# Side-chain changes in a nanobody against a Haladaptatus HalOD1 protein

The target is a HalOD1 output domain-containing protein from an unclassified Haladaptatus, and the sequence used may be a single domain of it. The binding site combines helical surface with adjoining loops. Every structure and binding outcome described here comes from computational prediction, not measurement.

Target sequence: MDDTNTQTPPIDPPRTTRSPHTPMSELVIQAVADAEECDPLMIAPPLYDVIDPDALDAIYARASPRIEFDYADYHIEITPARRVTLQTQ

Starting nanobody: QVQLVESGGGLVQAGGSLRLSCAASGFIESIVAAHWYRQAPGKEREWVAAISLDTPETHYADSVKGRFTISRDNAKNTVYLQMNSLKPEDTAVYYCNVLERRSRFYPDQYWGQGTQVTVSA

Modelled complex:
């Protein structure tokens, strides 16, 4: 396994190397907020109580797995296309 | 620092009413939302209601809809939970939780120490 250099995240070349993308945790919360028709701060429990949002974001920084979990009375699926789907339970 | 004091709990007969208060002190920044939670002995903490402090938005758990009303008095930095038609299953310690604006997804949270509500048959 070869992690041979300092390909650390860019220090801040924000205009040419950054992609305007929303963190996956934000997409999940926004999808639930849209389904509930409410402000994300009104959803309980907060996403942090169910799944670590930083860990979720980190997974999708370099990969696009399929992940499923339950949150706020929904079954959540994140597809490899980075789409969030909700099923009411 | 922010301190929250819940009050208004007590012993009440089924069918009765109580009004809980959550008074905030030390607030300098905007509090943007408040929630009530409850926890019965031996059970997990359960969400009850939420109120936005920026909009008229309120939300309730299905188990309390139509019986409980969350409200606020911004002049007193206080959030209320009016609980009507109380049932023995509403018996719990009720906790106030307020959210401070830092990020809509990772807000700073503050919790009170709780107030006991006991509903007798």
């Amino acid at each position: 396994m070869d992690d041979t250099n300092t390909q650390t995240p860019p220090i801040d070349p924000p205009r040419t190397t950054r992609s305007p993308h929303t963190p996956m945790s934000e997409l999940v919360i926004q999808a639930v907020a849209d389904a509930e028709e409410c402000d994300p701060l009104m959803i309980a429990p907060p996403l942090y109580d169910v799944i670590d949002p930083d860990a979720l974001d980190a997974i999708y920084a370099r990969a696009s797995p399929r992940i499923e979990f339950d949150y706020a009375d929904y079954h959540i699926e994140i597809t490899p296309a980075r789409r969030v789907t909700l099923q009411t339970q | 620092q922010v301190q929250l004091v819940e009050s208004g709990g007590g012993l009440v007969q089924a069918g009765g009413s109580l009004r809980l208060s959550c008074a905030a002190s030390g607030f300098i920044e905007s509090i943007v939302a408040a929630h009530w939670y409850r926890q019965a002995p031996g059970k997990e903490r359960e969400w009850v209601a939420a109120i936005s402090l920026d909009t008229p938005e309120t939300h309730y758990a299905d188990s309390v809809k139509g019986r409980f009303t969350i409200s606020r008095d911004n002049a007193k930095n206080t959030v209320y939970l009016q609980m009507n038609s109380l049932k023995p299953e509403d018996t719990a310690v009720y906790y106030c939780n307020v959210l401070e604006r830092r990020s809509r997804f990772y807000p700073d949270q503050y919790w009170g120490q709780g107030t006991q509500v006991t509903v007798s048959a």

Numbering is sequential along each chain and follows no antibody scheme. In the starting model, the nanobody's CDR1 and CDR2 gather around target Leu41 and Met42, and framework Trp47 rests against target Ala44. CDR3 extends over target Glu26, Ile29, Pro40, Leu41, Pro53 and Asp54. Each trial changes the nanobody and is compared with the best design so far.

## Trial 1: Arg102→Val and Arg104→Tyr

With Arg102→Val and Arg104→Tyr in CDR3, predicted affinity is higher, and both changes are kept. Position 102 has no lasting target contact before or after. Tyr104 lies against target Pro40 as the arginine did, and its aromatic face may suit the proline ring better.

Nearby, binder Arg101 gains a salt bridge to target Asp39 and contact with Leu41, while binder Tyr106 gains a hydrogen bond to target Ser25. Binder Val32 loosens from target Leu41. The benefit may therefore be partly indirect.

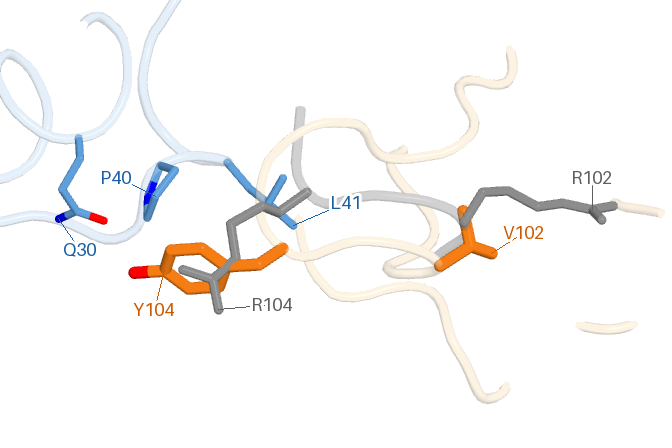
Arg104→Tyr and Arg102→Val with target Gln30, Pro40 and Leu41, showing old side chains in gray, new ones in orange and target residues in blue. The close-ups each come from a single predicted structure, whose polar contacts are dashed; the text counts only contacts that most of the models share.

## Trial 2: Ala33→Leu and Ser52→Ala

Ala33→Leu in CDR1 and Ser52→Ala in CDR2 are strongly disfavored by the calculation and are dropped. Ala33 only grazes target Leu41 and Met42, while Ser52 sits against Met42. The variant has no reliable binding pose, so its contacts are unknown. Leucine may be too large here, or the serine hydroxyl may matter.

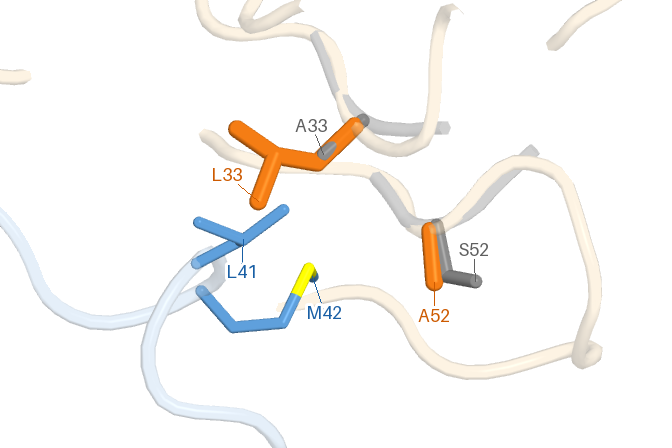
Ala33→Leu and Ser52→Ala laid onto the earlier pose, beside target Leu41 and Met42.

## Trial 3: Ile51→Leu and Arg101→Asp

The design carrying Ile51→Leu and Arg101→Asp is expected to be a much weaker binder and is set aside. Ile51 in CDR2 is only marginally in contact with target Met42, whereas Arg101 pairs with target Asp39 and touches Leu41. No dependable pose emerges, but aspartate would replace a salt bridge with like charges, making it the likelier cause.

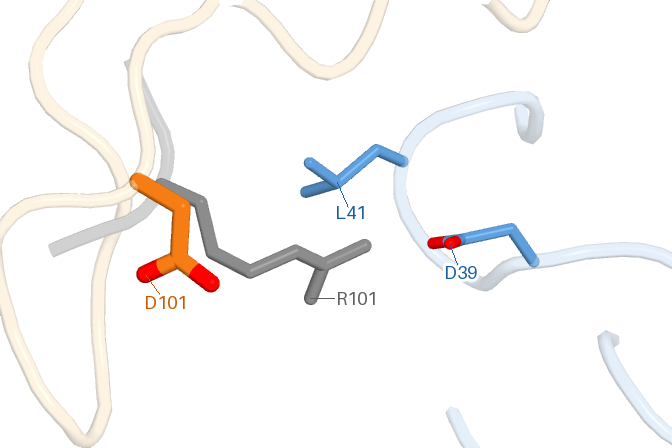
Arg101→Asp laid onto the earlier pose, with target Asp39 and Leu41.

## Trial 4: Val32→Phe, Ile51→Leu and Leu99→Gln

Predicted affinity is far lower with Val32→Phe, Ile51→Leu and Leu99→Gln, and none is retained. Leu99 in CDR3 makes nonpolar contact with target Leu41, which Val32 in CDR1 just brushes. The variant cannot be placed with confidence. A bulky ring and a polar amide may both fit poorly around that leucine, and Ile51→Leu could also contribute.

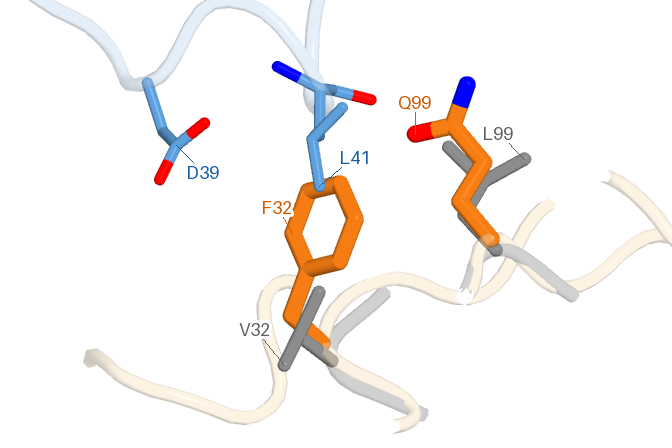
Val32→Phe and Leu99→Gln laid onto the earlier pose, near target Asp39 and Leu41.

## Trial 5: Leu99→Ser, Arg101→Lys and Tyr106→Leu

The calculation strongly disfavors Leu99→Ser, Arg101→Lys and Tyr106→Leu, so the trial 1 design stays. The pose is unresolved. Serine would offer target Leu41 less nonpolar surface, and lysine keeps the charge facing target Asp39 but lacks arginine's broad guanidinium group. Leucine cannot reproduce Tyr106's hydrogen bond to target Ser25, and may cover Ile29 and Pro53 less well.

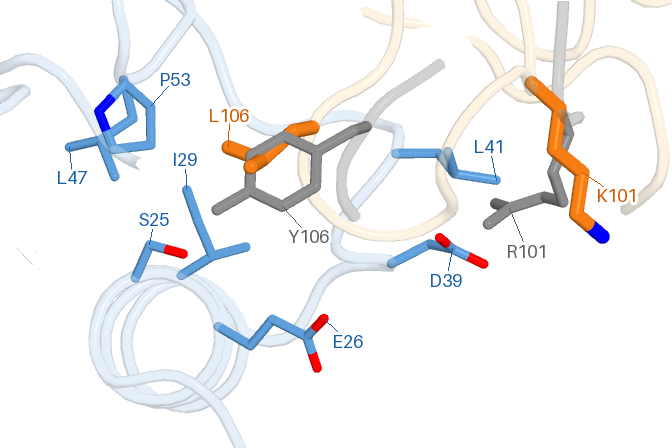
Tyr106→Leu and Arg101→Lys, with target residues including Ser25, Ile29, Asp39, Leu41 and Pro53.

## Trial 6: Tyr104→Ile and Phe105→Trp

Tyr104→Ile with Phe105→Trp gives a lower predicted affinity, and the pair is discarded. Tyr104 covers target Pro40, and Phe105 nestles among target Glu26, Ile29, Gln30 and Pro40. With no trustworthy pose for the variant, the cause is uncertain. Isoleucine lacks a flat face for the proline, and tryptophan may overfill the phenylalanine's space.

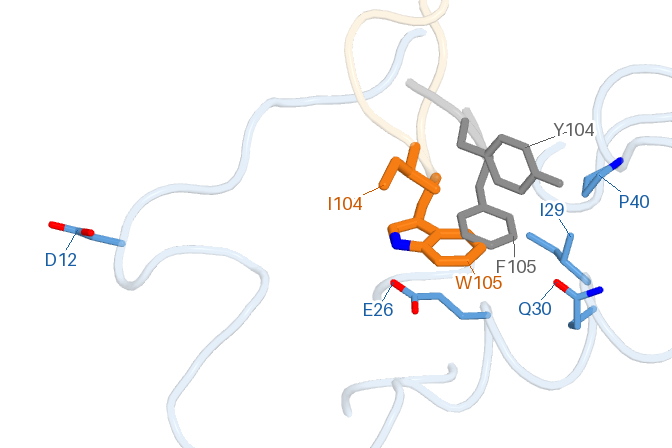
Phe105→Trp and Tyr104→Ile near target Glu26, Ile29, Gln30 and Pro40.

## Trial 7: Ala33→Leu, Phe105→Pro and Tyr106→Ile

A much weaker binder is expected from Ala33→Leu, Phe105→Pro and Tyr106→Ile, and the changes are dropped. The model finds no convincing arrangement. CDR3 loses the neighboring rings that cover target Ile29 and its surroundings, and proline also restricts the backbone. Leu33, beside target Leu41 and Met42, again appears only alongside other changes.

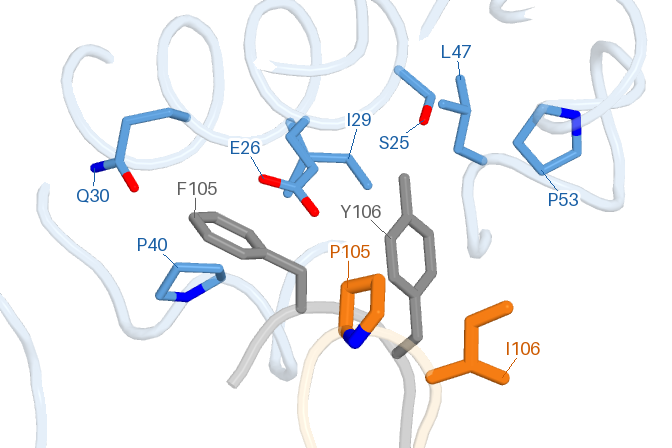
Tyr106→Ile and Phe105→Pro, with target residues including Ser25, Glu26, Ile29, Pro40 and Pro53.

## Trial 8: Ile51→Phe and Tyr106→His

For Ile51→Phe and Tyr106→His, predicted affinity is far lower, and neither is kept. The binding mode is uncertain. Histidine is smaller and more polar than tyrosine, so it may suit target Ile29 and Pro53 less well. Ile51 hardly reaches target Met42, so any harm from phenylalanine may arise within the nanobody itself.

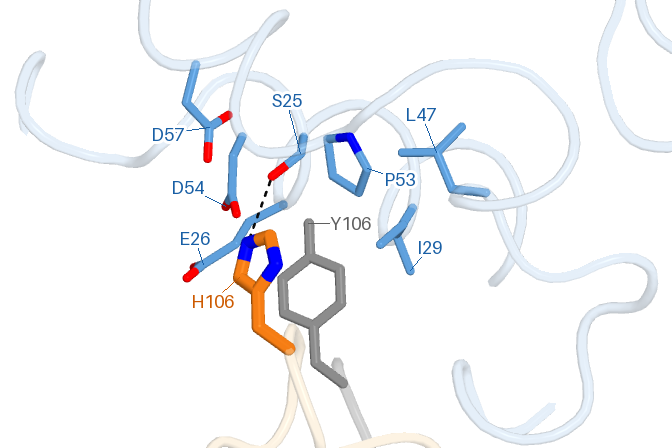
Tyr106→His, with target residues including Ser25, Ile29, Pro53 and Asp54.

## Trial 9: Ala50→Pro, Ile51→Ala and Tyr104→Phe

The combination of Ala50→Pro, Ile51→Ala and Tyr104→Phe is strongly disfavored by the calculation and is not carried forward. Ala50 and Ile51 only skim target Met42, and phenylalanine retains a ring that could cover target Pro40. These contacts do not explain the loss, and the variant lacks a reliable pose. Proline beside a shortened side chain may destabilize the base of CDR2.

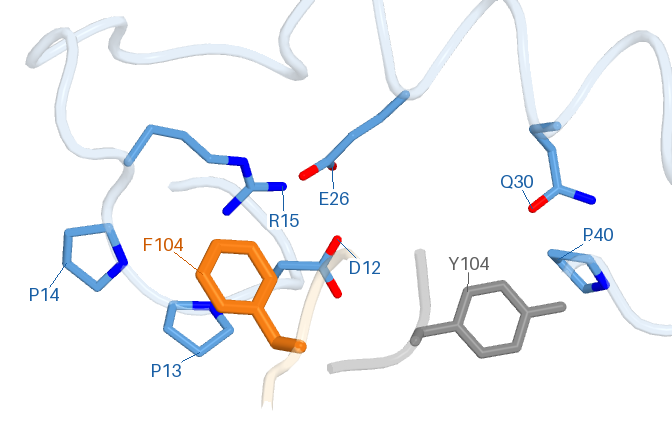
Tyr104→Phe laid onto the earlier pose, with target residues including Glu26, Gln30 and Pro40.

## Trial 10: Ala33→Phe, His35→Val and Tyr106→Asn

With Ala33→Phe, His35→Val and Tyr106→Asn, the nanobody is expected to be a far weaker binder, and the changes are abandoned. His35 in CDR1 hydrogen-bonds to the backbone of target Leu41 and touches Met42, and a valine side chain cannot make that bond. Phe33 may crowd the same target residues, while Asn106 removes the ring against target Ile29 and Pro53. No credible pose is available to test these ideas.

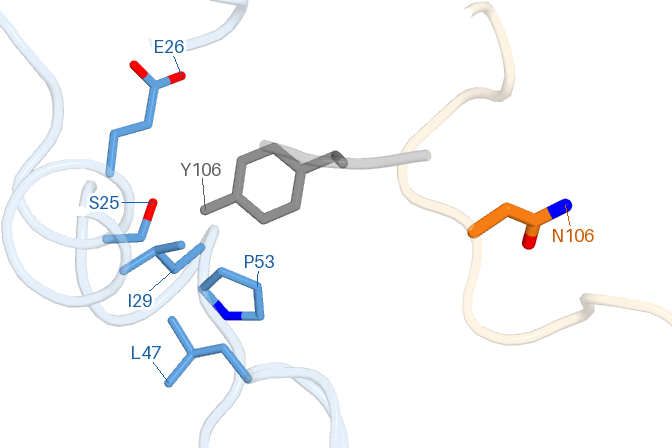
Tyr106→Asn laid onto the earlier pose, with target Ser25, Glu26, Ile29, Leu47 and Pro53.

## Trial 11: Ala33→Val and His35→Tyr

Predicted affinity is lower for Ala33→Val and His35→Tyr, so this CDR1 pair is set aside. The complex is not confidently modelled. Valine adds modest bulk near target Leu41 and Met42. Tyrosine is longer than histidine and may be unable to keep the hydrogen bond to the target's Leu41 backbone.

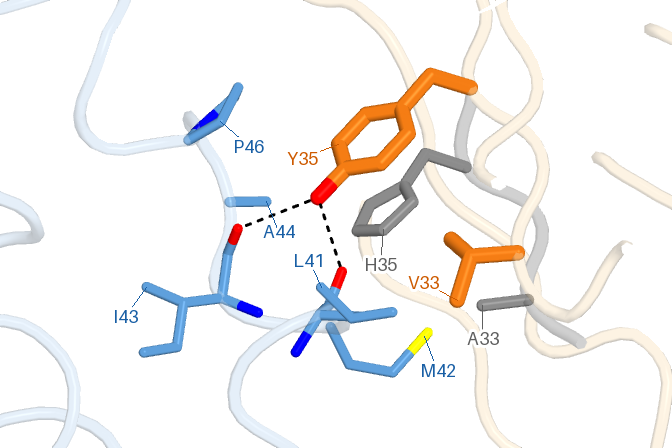
His35→Tyr and Ala33→Val beside target Leu41, Met42, Ile43, Ala44 and Pro46.

## Trial 12: His35→Tyr and Ala50→Leu

His35→Tyr and Ala50→Leu together are strongly disfavored by the calculation, leaving the trial 1 design in place. Both enlarge side chains next to target Met42, which His35 contacts and Ala50 lightly touches. Crowding is a plausible reason, although the variant yields no dependable pose.

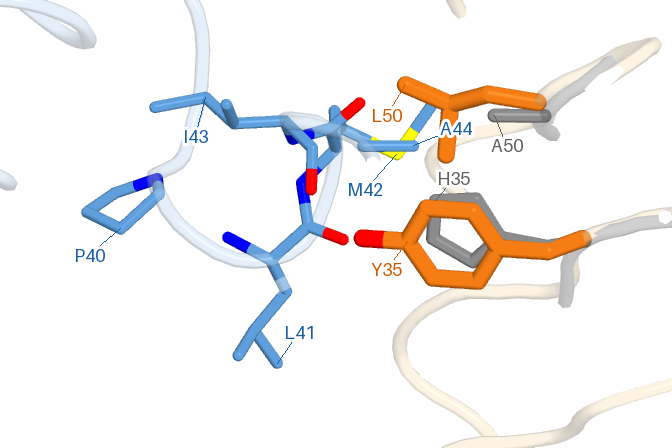
His35→Tyr and Ala50→Leu laid onto the earlier pose, along target Pro40 to Ala44.

## Trial 13: Glu57→Leu, His59→Arg and Tyr106→Phe

Glu57→Leu, His59→Arg and Tyr106→Phe give a design that is expected to be a stronger binder, and it becomes the best design so far. In CDR2, Leu57 keeps the glutamate's contacts with target Cys38 and Met42 while removing a negative charge from an acidic neighborhood. His59 only touched target Met42. Arg59 also forms a salt bridge with target Glu36, contacts Cys38 and hydrogen-bonds to the Met42 backbone.

Phe106 still covers target Ile29 and Pro53 but gives up the hydrogen bond to Ser25, which thus appears dispensable. Better charge matching in CDR2 is a likely source of the gain, though no change is isolated.

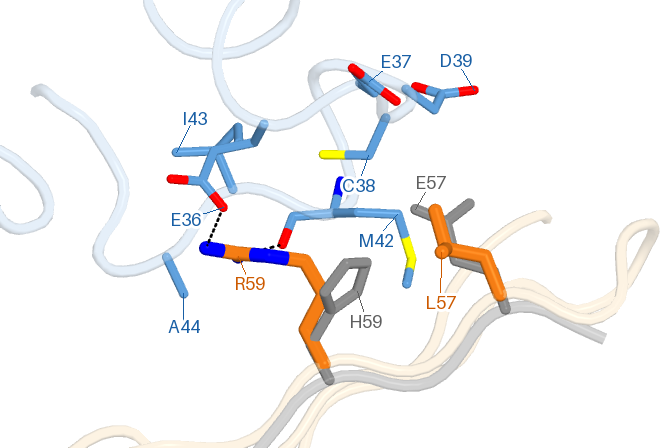
His59→Arg and Glu57→Leu, with target residues including Glu36, Cys38, Asp39 and Met42.

## Trial 14: Leu57→Arg, Phe106→Tyr and Pro107→Ala

Predicted affinity is much higher with Leu57→Arg, Phe106→Tyr and Pro107→Ala, and all are carried forward. Arg57 gains a salt bridge to target Glu36, retaining contact with Cys38 but not Met42. The restored Tyr106 lies against target Glu26 and hydrogen-bonds to it, whereas phenylalanine faced Ile29 and Pro53. Ala107 touches target Leu41 as proline did and may give CDR3 more freedom.

The whole pose shifts. Binder His35 trades target Leu41 and Met42 for Pro46, and binder Ala50 leaves target Met42. Binder Val32 regains target Leu41, and framework Tyr37 hydrogen-bonds to target Asp49. The gain may reflect this rearrangement as much as the new salt bridge.

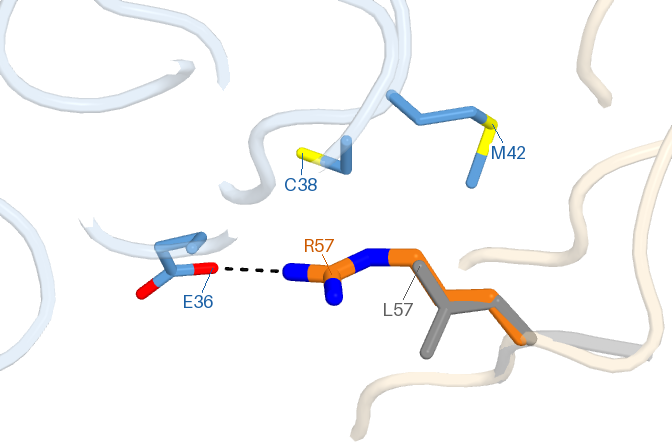
Leu57→Arg with target Glu36, Cys38 and Met42, the old binder laid onto the new pose.

## Trial 15: Ser52→Asp and Tyr104→Phe

The calculation disfavors Ser52→Asp and Tyr104→Phe, and the trial 14 design is retained. Asp52 still touches target Met42 but brings negative charge toward an acidic target. In the shifted pose, Tyr104 contacts target Gln30 and Pro40 and hydrogen-bonds to Gln30. Phe104 keeps only Pro40, suggesting that the hydroxyl is useful. Binder Arg57 also loses contact with target Cys38.

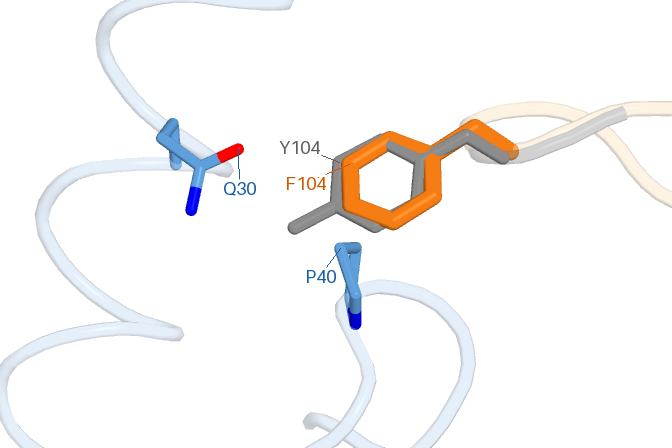
Tyr104→Phe with target Gln30 and Pro40.

## Trial 16: Arg57→Asn and Arg101→Ile

With Arg57→Asn and Arg101→Ile, a weaker binder is expected, and both are dropped. The salt bridges from these positions to target Glu36 and Asp39 disappear. Asn57 loses target Cys38 and merely grazes Met42, while Ile101 scarcely reaches target Leu41.

The pose shifts toward its earlier form. Binder His35 returns from target Pro46 to Leu41 and Met42, and binder Ala50 regains target Met42. Binder Val32 and Tyr37 release target Leu41 and Asp49, respectively. One or both arginines probably help hold the newer arrangement.

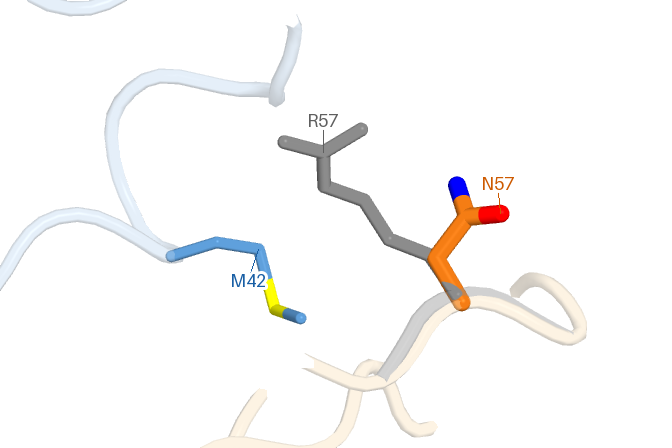
Arg57→Asn with target Met42, the old binder laid onto the new pose.

## Trial 17: Arg101→Leu, Phe105→Ala and Tyr106→Ile

Arg101→Leu, Phe105→Ala and Tyr106→Ile make predicted affinity far lower, and none is kept. No reliable pose remains. Leucine cannot pair with target Asp39, alanine is too small to span target Glu26, Ile29, Gln30 and Pro40, and isoleucine has no hydroxyl for target Glu26. Much of the hold of CDR3 is probably removed at once.

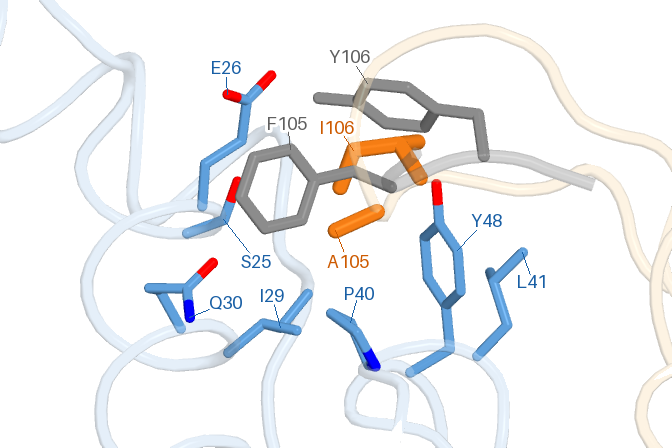
Phe105→Ala and Tyr106→Ile, with target residues including Glu26, Ile29, Gln30 and Pro40.

## Trial 18: Ala33→Val and Leu53→Ile

Ala33→Val and Leu53→Ile are favored by the calculation and are kept. Ala33 only brushed target Leu41, whereas Val33 rests against target Met42, which binder Val32 now also reaches. Position 53 in CDR2 has no persistent target contact in either form.

Closer nonpolar packing around the methionine is the likely benefit. Val33 was also part of the disfavored trial 11, so that loss may have come from His35→Tyr or from the earlier pose.

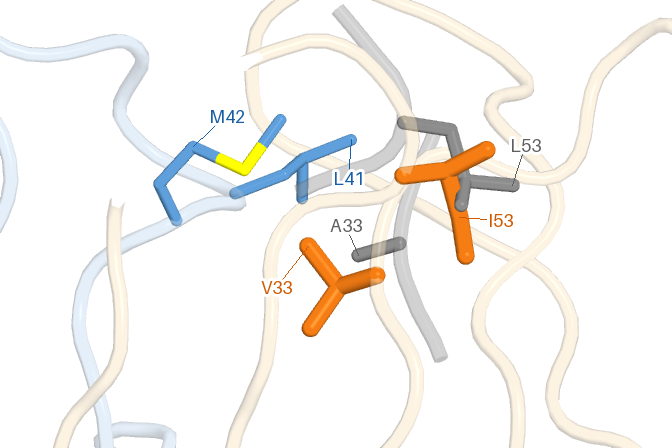
Ala33→Val and Leu53→Ile, with target Leu41 and Met42.

## The final design

The trial 18 design is the best overall. Its interface is confidently modelled, and its predicted affinity is far higher than that of the start. Its net changes are Ala33→Val, Leu53→Ile, Glu57→Arg, His59→Arg, Arg102→Val, Arg104→Tyr and Pro107→Ala.

Final sequence: QVQLVESGGGLVQAGGSLRLSCAASGFIESIVVAHWYRQAPGKEREWVAAISIDTPRTRYADSVKGRFTISRDNAKNTVYLQMNSLKPEDTAVYYCNVLERVSYFYADQYWGQGTQVTVSA

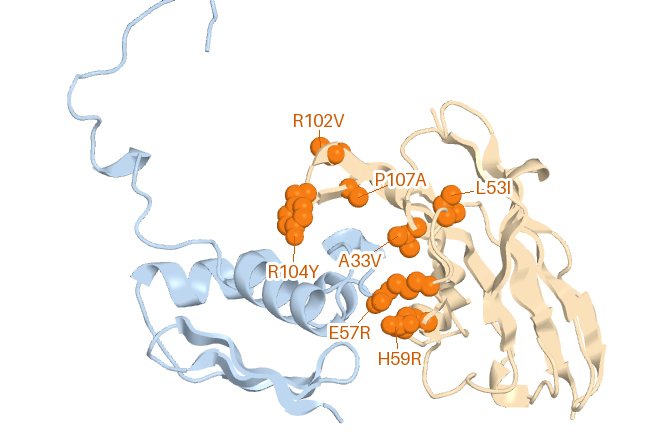
The final complex, with the target in pale blue, the binder in pale orange and side chains that differ from the start as orange spheres.

## What the target wants from a binder

The predictions favor a compact nonpolar center bordered by positive charge. Binder Val32, Val33, Ser52 and Ala107 fit around target Leu41 and Met42. Binder Arg57 and Arg59 pair with target Glu36, and binder Arg101 pairs with target Asp39.

They also favor aromatic rings in CDR3: Tyr104 at target Gln30 and Pro40, Phe105 across target Glu26, Ile29, Gln30 and Pro40, and Tyr106 at target Glu26. The tyrosines make hydrogen bonds in the final pose, although phenylalanine at 106 is tolerated in the earlier one. Binder His35, Trp47, Tyr37 and Gln109 extend the interface to target Pro46, Ala44 and Pro45, Asp49 and Tyr48, respectively.

The calculation disfavors designs with large side chains at binder positions 32, 33, 35 or 50, polar ones at 99, or aspartate at 52. It also disfavors those that replace Ile51 or Arg101, or lose the six-membered rings at 104 to 106. Because every trial combines changes, these preferences are inferences from groups of changes and not proven effects of single residues.